The target is a DUF2147 domain-containing protein from Stenotrophobium rhamnosiphilum.

Target sequence: MAFLSTMARVPIALKMAAMQGLVSEIEEDITGYWLKHSNNHDDAIIAIYQNADVYDGRIVKLAHPIFNGDEGLADIVPPAVIGKNKTDVFHPDPLLRSRPLEGMRIIAGLRSAHYLEWSGAYIYCHGEGRTYQCKARLSDDGKSLQIETYRGKSTAVATQTWTRLRSSHWPV

Starting nanobody, numbered sequentially along the chain: QVQLVETGGGLVQPGGSLRLSCTASGFTFHPRLMTWYRQAPGKQRELVAVIYLRRGRTNYTDSVRGRFTISRDNTKNMVYLQMNSLKPEDTAVYYCNVNLKDSWGQGTQVTVSS

Predicted structure:
């Protein structure tokens, strides 16, 4: 993961703009709120934002923020966490397993590479406790973001498509 | 490093006008939008106006719509806020911002009082 000592958070500027509903899609940029779908029905809202010359991404909300034992992928969480806010229980370091998933930085270091393309970043997949390389491509209309992930040096490419949201709230 | 310098604030009577200016420099990223925020004492900072730089679209918070105009000068790398029909409720420190980053200038004080 990144070795930076600072913990860049979702900018107050972005939060206020989204809460006031005054900023829609940002032309030709990935800054904003995105709906991330999951095979296990644990969808998330991800904020992507600039931190200096790079973009980071954080989980803002989970569709199911409480462990209830009815999780999809992996299917097995420790019994002691049932009924509690979701934490990073599959992390390989036991000292990090209690950190909350909501607010977690999951994308670090996206840099503009080509028109509508960003690369050179890492994405943390908490369901596996693993970090992958990632890159992103924005659709021409700015409403869809393709996230491509790579595992290590012999990476099989996996692709997700995230949908731009107008705010940090679940669409109704 | 981004440097933002806001100017043009001052004391004005209700119904008056002011024009704020923002000079933005030192950024290594492509600017996509510029915004004005304001913060009154004891209140949360709020977005007032936005301009999208590619096509020049604008938007405003309801309390200033029709009274404030955001604009830019491409030849001088400046953005402006024309503030007309000022009210005491517009009293605040005004800040400009680029790309919704948490990089802020010192702001410029606007005081609307009789």
């Amino acid at each position: 993961m990144a070795f930076l000592s600072t913990m860049a958070r979702v900018p107050i500027a972005l939060k206020m703009a989204a809460m006031q509903g005054l900023v829609s899609e940002i032309e030709e940029d990935i800054t904003g709120y995105w709906l991330k779908h999951s095979n296990n029905h644990d969808d998330a809202i991800i904020a992507i934002y600039q931190n200096a010359d790079v973009y980071d991404g954080r989980i803002v909300k989970l569709a199911h923020p409480i462990f209830n034992g009815d999780e999809g992928l992996a299917d097995i969480v420790p019994p002691a966490v049932i009924g509690k806010n979701k934490t990073d229980v599959f992390h390989p370091d036991p000292l990090l397993r209690s950190r909350p998933l909501e607010g977690m930085r999951i994308i670090a270091g996206l840099r503009s590479a080509h028109y509508l393309e960003w690369s050179g970043a890492y994405i943390y997949c908490h369901g596996e406790g693993r970090t992958y390389q990632c890159k992103a491509r924005l659709s021409d209309d700015g409403k869809s973001l393709q996230i491509e992930t790579y595992r290590g040096k012999s990476t099989a490419v996996a692709t997700q498509t995230w949908t731009r949201l107008r705010s940090s709230h679940w669409p109704v | 490093q981004v440097q933002l310098v806001e100017t043009g604030g001052g004391l004005v009577q209700p119904g008056g006008s002011l024009r704020l200016s923002c000079t933005a420099s030192g950024f290594t990223f492509h600017p996509r939008l510029m915004t004005w925020y304001r913060q009154a004492p004891g209140k949360q900072r709020e977005l007032v106006a936005v301009i999208y730089l590619r096509r020049g679209r604008t938007n405003y918070t309801d309390s200033v719509r029709g009274r404030f105009t955001i604009s830019r000068d491409n030849t001088k790398n400046m953005v402006y806020l024309q503030m007309n029909s000022l009210k005491p409720e517009d009293t605040a420190v005004y800040y400009c911002n680029v790309n919704l980053k948490d990089s802020w200038g010192q702001g410029t004080q606007v005081t609307v009082s009789s």

All structures and binding outcomes described here were computed, and none was measured in an experiment.

## Trial 1: Arg57Lys and Leu100Trp

The binder received Arg57Lys in CDR2 and Leu100Trp in CDR3, and came out far behind in the prediction. Arg57 had formed a salt bridge with target Glu27, while Leu100 had rested against the target's helical Ala13, Leu14 and Ala17. The variant could not be placed reliably. Lysine keeps the charge, so the bulky tryptophan was a plausible but unproven cause. The starting design remained the baseline.

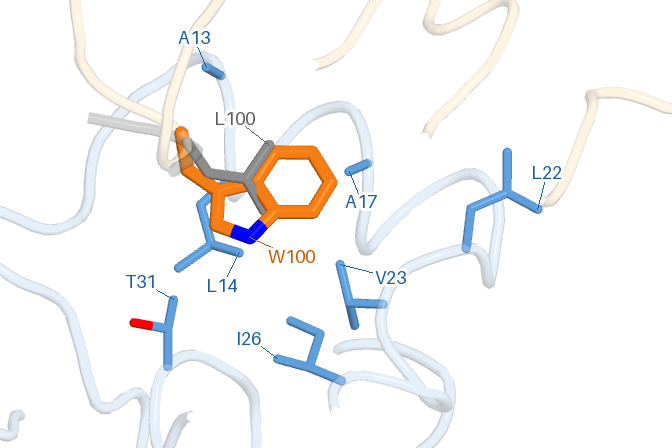
Leu100Trp beside target Ala13, Leu14 and Ala17, with the old side chain gray, the new one orange and target residues blue. Dashes in these pictures mark polar contacts in a single prediction; the text goes by what most predictions agree on, which may be fewer bonds.

## Trial 2: Arg32Phe and Arg55Leu

Arg32Phe in CDR1 and Arg55Leu in CDR2 were together predicted to be advantageous, and both entered the baseline. Arg32 had touched target Glu28 and Asp29, hydrogen bonding to the Glu28 backbone. Phe32 instead lay against target Ile26, Asp29 and Thr31. Leu55 gave up a salt bridge to target Glu27 and only grazed that residue. Ring packing on the nonpolar parts of this loop may have outweighed the lost polar contacts, though neither substitution was tested alone.

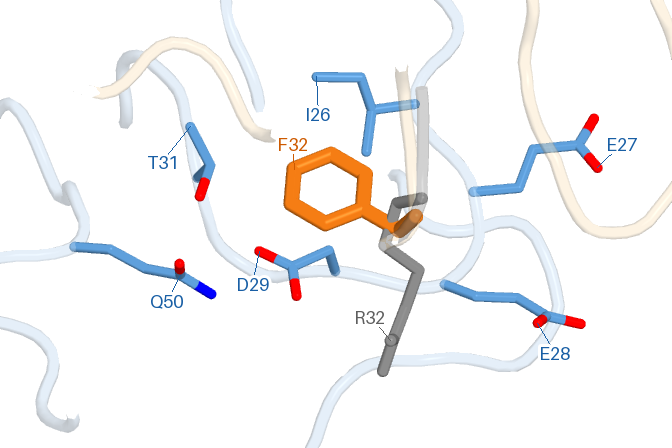
Arg32Phe with target Ile26, Glu28, Asp29 and Thr31.

## Trial 3: Asp102Ile

The predicted effect of Asp102Ile in CDR3 was strongly negative, so the baseline kept its aspartate. Both side chains touched target Pro11, but only aspartate hydrogen bonded to the backbone of target Ile12. A carboxylate can accept bonds from exposed amides at the start of a helix, which isoleucine's side chain cannot do. That difference may explain the loss.

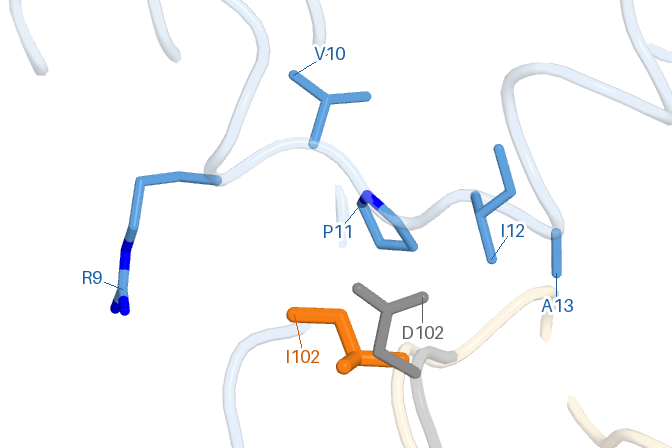
Asp102Ile near target Pro11, Ile12 and Ala13.

## Trial 4: Phe32Asn and Leu100Ile

Pairing Phe32Asn with Leu100Ile was predicted to be highly damaging, and neither was kept. No dependable binding geometry emerged. Asparagine removed the ring that had covered target Ile26 and Thr31. Isoleucine is as hydrophobic as leucine but branches closer to the backbone, so it may have fitted less well against the target helix.

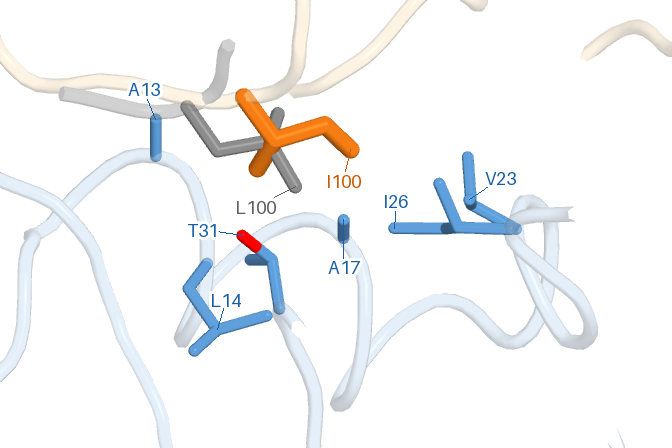
Leu100Ile beside target Ala13, Leu14 and Ala17.

## Trial 5: Val50Tyr and Arg57Tyr

With Val50Tyr and Arg57Tyr in CDR2, the design fell far behind in the prediction, and the baseline stood. Val50 had only brushed target Leu22, whereas Arg57 had formed salt bridges with target Glu25 and Glu27. The new contacts were too uncertain to read. Tyrosine cannot replace that charge pairing, and a ring at position 50 may have needed more room than was available.

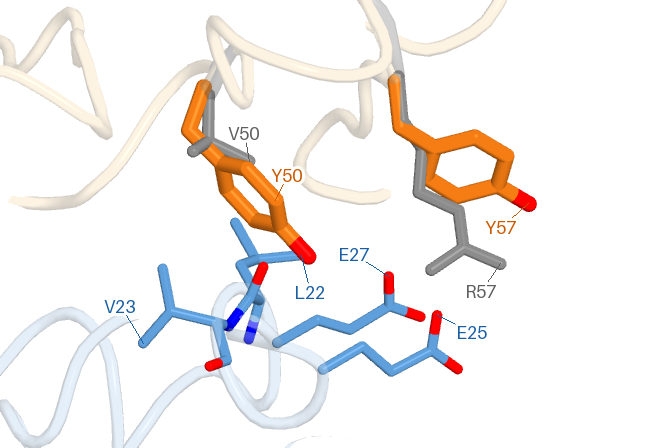
Val50Tyr and Arg57Tyr laid onto the baseline pose, near target Leu22, Val23, Glu25 and Glu27.

## Trial 6: Arg57Glu and Leu100Trp

Arg57Glu combined with Leu100Trp had a large negative predicted effect and was discarded. The variant had no reliable placement. In the baseline geometry, Glu57 would face like charges on target Glu25 and Glu27, and Trp100 might crowd the helix where leucine had fitted. Either could account for the result.

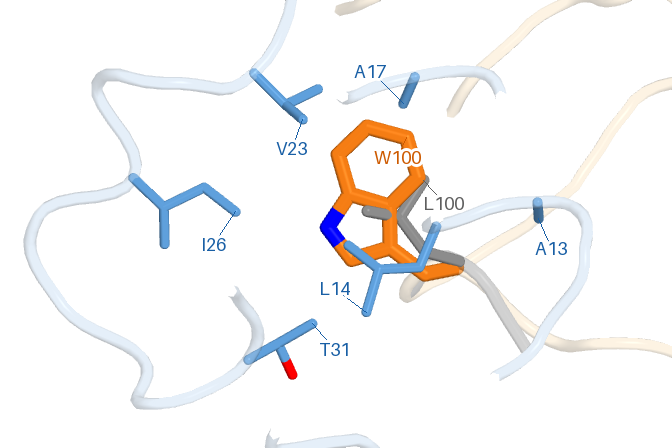
Leu100Trp laid onto the baseline pose, with target Ala13, Leu14 and Ala17.

## Trial 7: Leu100Glu and Asp102Ser

The CDR3 substitutions Leu100Glu and Asp102Ser were predicted to be severely damaging, leaving the baseline unchanged. With no trustworthy complex, only the old contacts offered clues. Glutamate would bring a charge to the nonpolar target patch of Ala13, Leu14 and Ala17, where shedding water is costly. Serine, shorter than aspartate and neutral, might not preserve the bond to target Ile12.

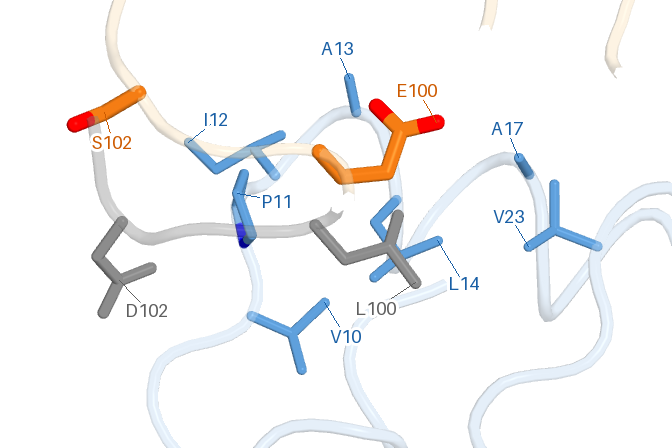
Leu100Glu and Asp102Ser with target Pro11, Ile12, Ala13, Leu14 and Ala17.

## Trial 8: Lys101Gln

Lys101Gln in CDR3 came out ahead in the prediction and was carried forward. Glutamine preserved lysine's contact with target Gln50 and its hydrogen bond to the Ala52 backbone, and also reached target Asn51. Elsewhere, binder Phe29 gained contact with target Ala52, while binder Arg57 lost its salt bridge to Glu27. As the only substitution, Gln101 earned the credit, perhaps because a neutral amide suits the target's neighbouring amides better than a long, charged chain.

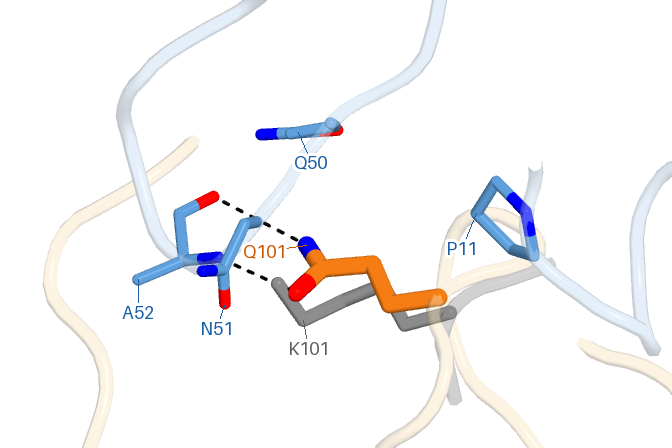
Lys101Gln beside target Gln50, Asn51 and Ala52.

## Trial 9: Phe32Tyr and Arg57Tyr

For Phe32Tyr with Arg57Tyr, the predicted effect was sharply negative, and both were dropped. Phe32 had lain against target Ile26, Glu28, Asp29 and Thr31, and Arg57 had held target Glu25 through a salt bridge and a backbone hydrogen bond. The variant's position was unresolved. Arg57Tyr also appeared in trial 5, which cast suspicion on it without clearing the added hydroxyl at position 32.

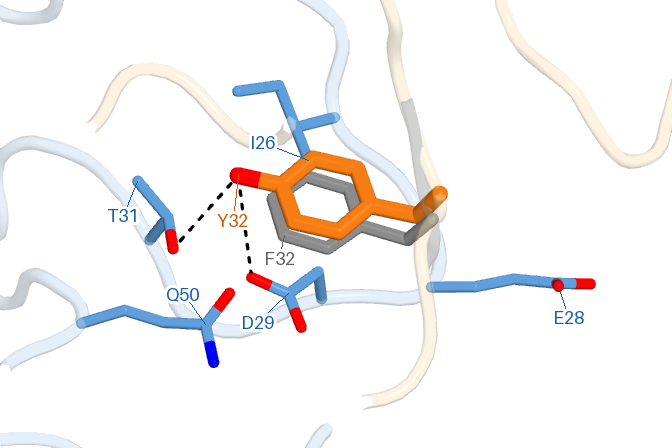
Phe32Tyr with target Ile26, Glu28, Asp29 and Thr31.

## Trial 10: Phe29Trp and Tyr52His

Phe29Trp in CDR1 and Tyr52His in CDR2 came out behind in the prediction and were not adopted. Phe29 had touched target Ala52 and Asp53, while Tyr52 had hydrogen bonded to target Glu25 and the Leu22 backbone. The variant was modelled on a different surface, with Trp29 against target residues including Lys36, Ile147 and Thr149, and His52 against Phe90 and Glu128. These contacts reflected a relocated binder, so they were no evidence of a better fit at the original site.

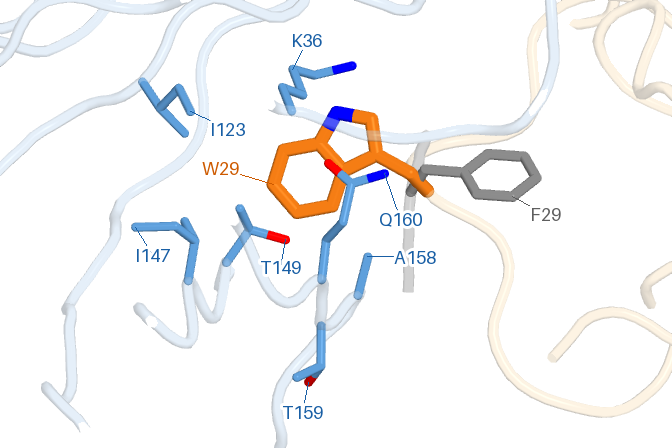
Phe29Trp with the old binder laid onto the new pose, near target Lys36, Ile147, Thr149 and Gln160.

## Trial 11: His30Pro and Leu100Ile

His30Pro in CDR1 plus Leu100Ile was predicted to be very damaging, so the baseline held. His30 had made only marginal contact with target Glu28, while Leu100 had touched target Thr31 as well as the helix. No credible arrangement was found for the variant. Proline could have distorted CDR1, although a second loss involving isoleucine suggested that leucine's shape mattered.

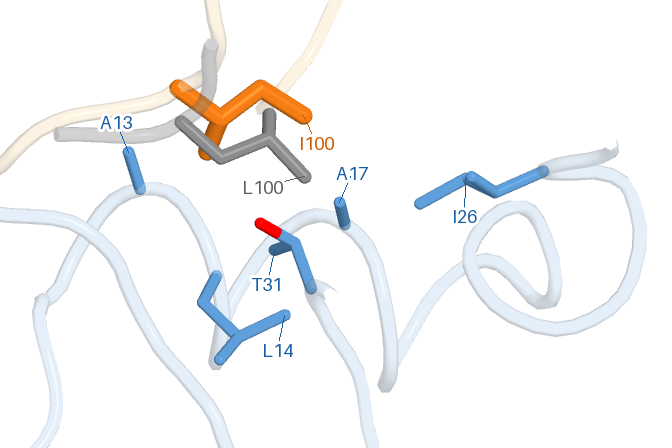
Leu100Ile laid onto the baseline pose, beside target Ala13, Leu14, Ala17 and Thr31.

## Trial 12: Phe32Gly and Tyr52Ile

The prediction put Phe32Gly with Tyr52Ile far behind the baseline, which was retained. The variant's contacts could not be assigned with confidence. Glycine removed the side chain that had covered target Ile26 and Thr31, and may have loosened CDR1. Isoleucine lacked the ring and hydroxyl with which Tyr52 had engaged target Glu25 and Leu22.

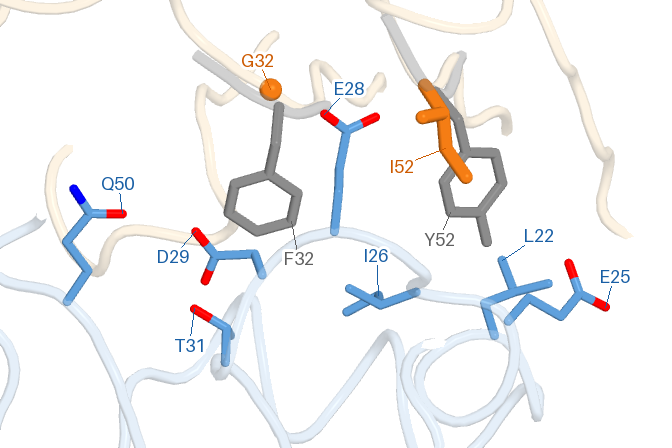
Phe32Gly and Tyr52Ile laid onto the baseline pose, with target Leu22, Glu25, Ile26 and Thr31.

## Trial 13: Phe32Trp and Leu55Arg

Phe32Trp and the reversion Leu55Arg had a positive predicted effect, and the variant became the baseline. Trp32 kept phenylalanine's contacts with target Ile26, Glu28, Asp29 and Thr31 and added a hydrogen bond to Asp29, something its indole NH allows. Arg55 restored the salt bridge to target Glu27, which leucine had scarcely reached. Both changes plausibly suited this acidic loop, and their contributions could not be separated.

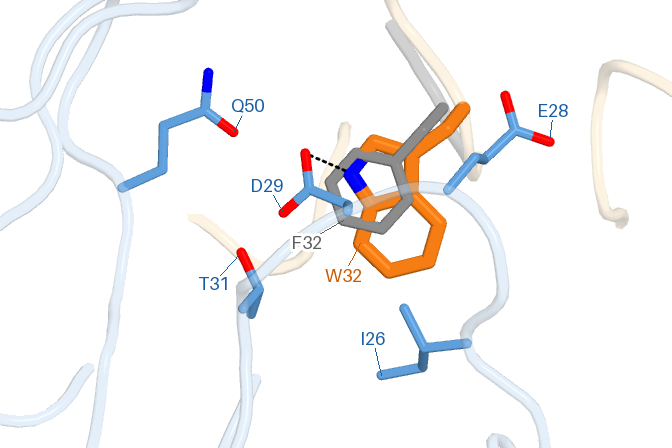
Phe32Trp with target Ile26, Glu28, Asp29 and Thr31.

## Trial 14: Tyr52Asn and Asn99Leu

Tyr52Asn, together with Asn99Leu in CDR3, was predicted to be strongly damaging and was set aside. Tyr52 had rested on target Val23 and Glu25 and bonded to the Glu25 backbone, while Asn99 had hydrogen bonded to target Gln50. The new complex was too uncertain to interpret. Asparagine probably lacked tyrosine's reach, and leucine had no polar group to offer Gln50.

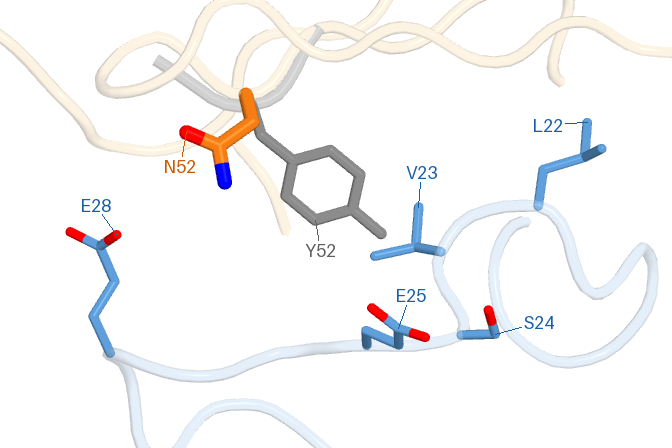
Tyr52Asn laid onto the baseline pose, near target Val23, Ser24 and Glu25.

## Trial 15: Val50Asp and Leu100Ile

A design carrying Val50Asp and Leu100Ile finished far behind in the prediction and was not kept. It settled into no reliable orientation. Val50 had made a nonpolar contact with target Val23, where a buried carboxylate would probably be unfavourable. Leu100Ile had now lost with three different partners, strengthening the case against it without isolating it.

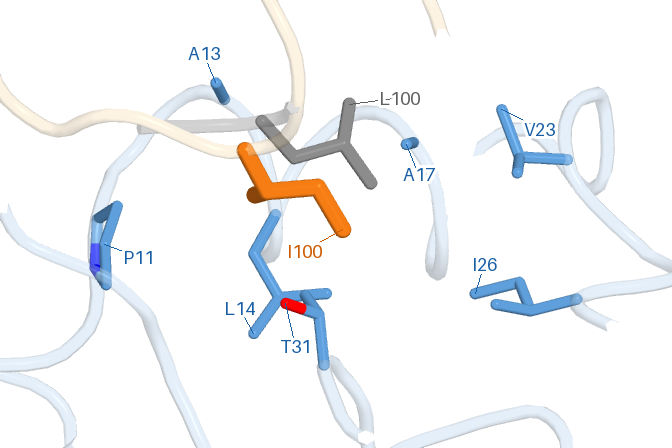
Leu100Ile laid onto the baseline pose, with target Ala13, Leu14, Ala17 and Val23.

## Trial 16: Trp32Asp and Asp102Gly

The predicted effect of Trp32Asp with Asp102Gly was heavily negative, and the baseline stayed. No new contacts could be trusted. Aspartate replaced a broad ring with a negative charge that target Glu28 and Asp29 would be expected to repel. Glycine removed the side chain that had touched target Pro11.

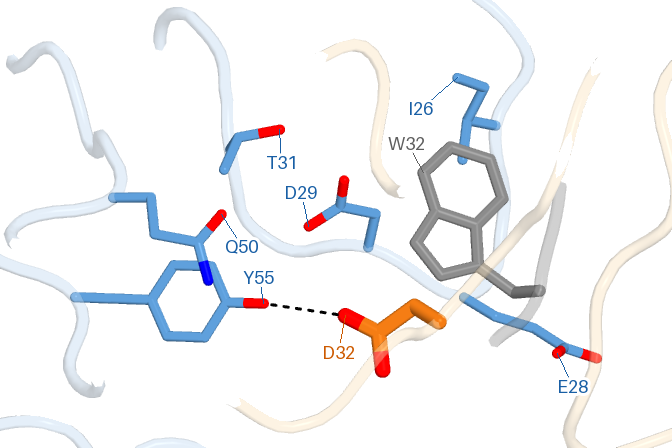
Trp32Asp beside target Ile26, Glu28, Asp29 and Thr31.

## The resulting design

The best design came from trial 13. It was far ahead of the start in the prediction, with a confidently modelled interface. Because position 55 had returned to arginine, it differed from the start only by Arg32Trp and Lys101Gln.

Final sequence: QVQLVETGGGLVQPGGSLRLSCTASGFTFHPWLMTWYRQAPGKQRELVAVIYLRRGRTNYTDSVRGRFTISRDNTKNMVYLQMNSLKPEDTAVYYCNVNLQDSWGQGTQVTVSS

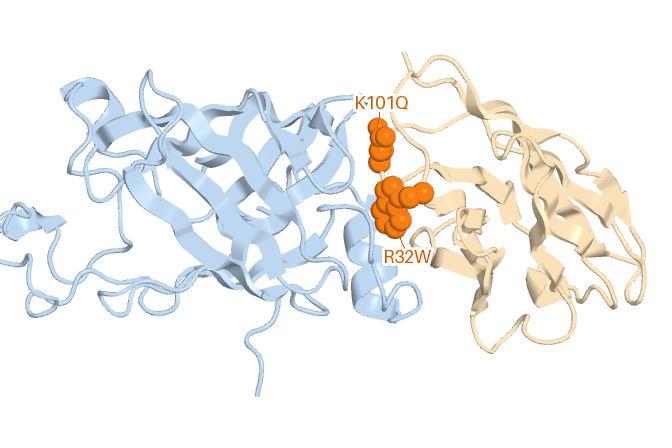
The whole final complex, with the target pale blue, the binder pale orange, and the Arg32Trp and Lys101Gln side chains as orange spheres.

## What the target wants from a binder

Along the target's acidic loop, the predictions favored tryptophan at binder position 32, covering Ile26 and Thr31 while bonding to Asp29. Binder Arg55 and Arg57 paired with target Glu27 and Glu25, and binder Tyr52 supplied packing and a backbone hydrogen bond. A ring at position 32 was no guarantee, since tyrosine there lost when combined with Arg57Tyr.

On the target's nonpolar surface, they favored binder Leu100 against Ala13, Leu14 and Ala17, supported by framework Tyr37, Leu47 and Trp104, and a small hydrophobic Val50 against target Val23. Near target Gln50 and Asn51, they favored the neutral amides of binder Asn99 and Gln101.

The clearest evidence came from single substitutions, which supported glutamine over lysine at 101 and aspartate over isoleucine at 102. Paired substitutions argued, less directly, against replacing Leu100, Arg57, Tyr52 or Val50, against small side chains at 32, and against new negative charges facing either the acidic loop or the nonpolar patch.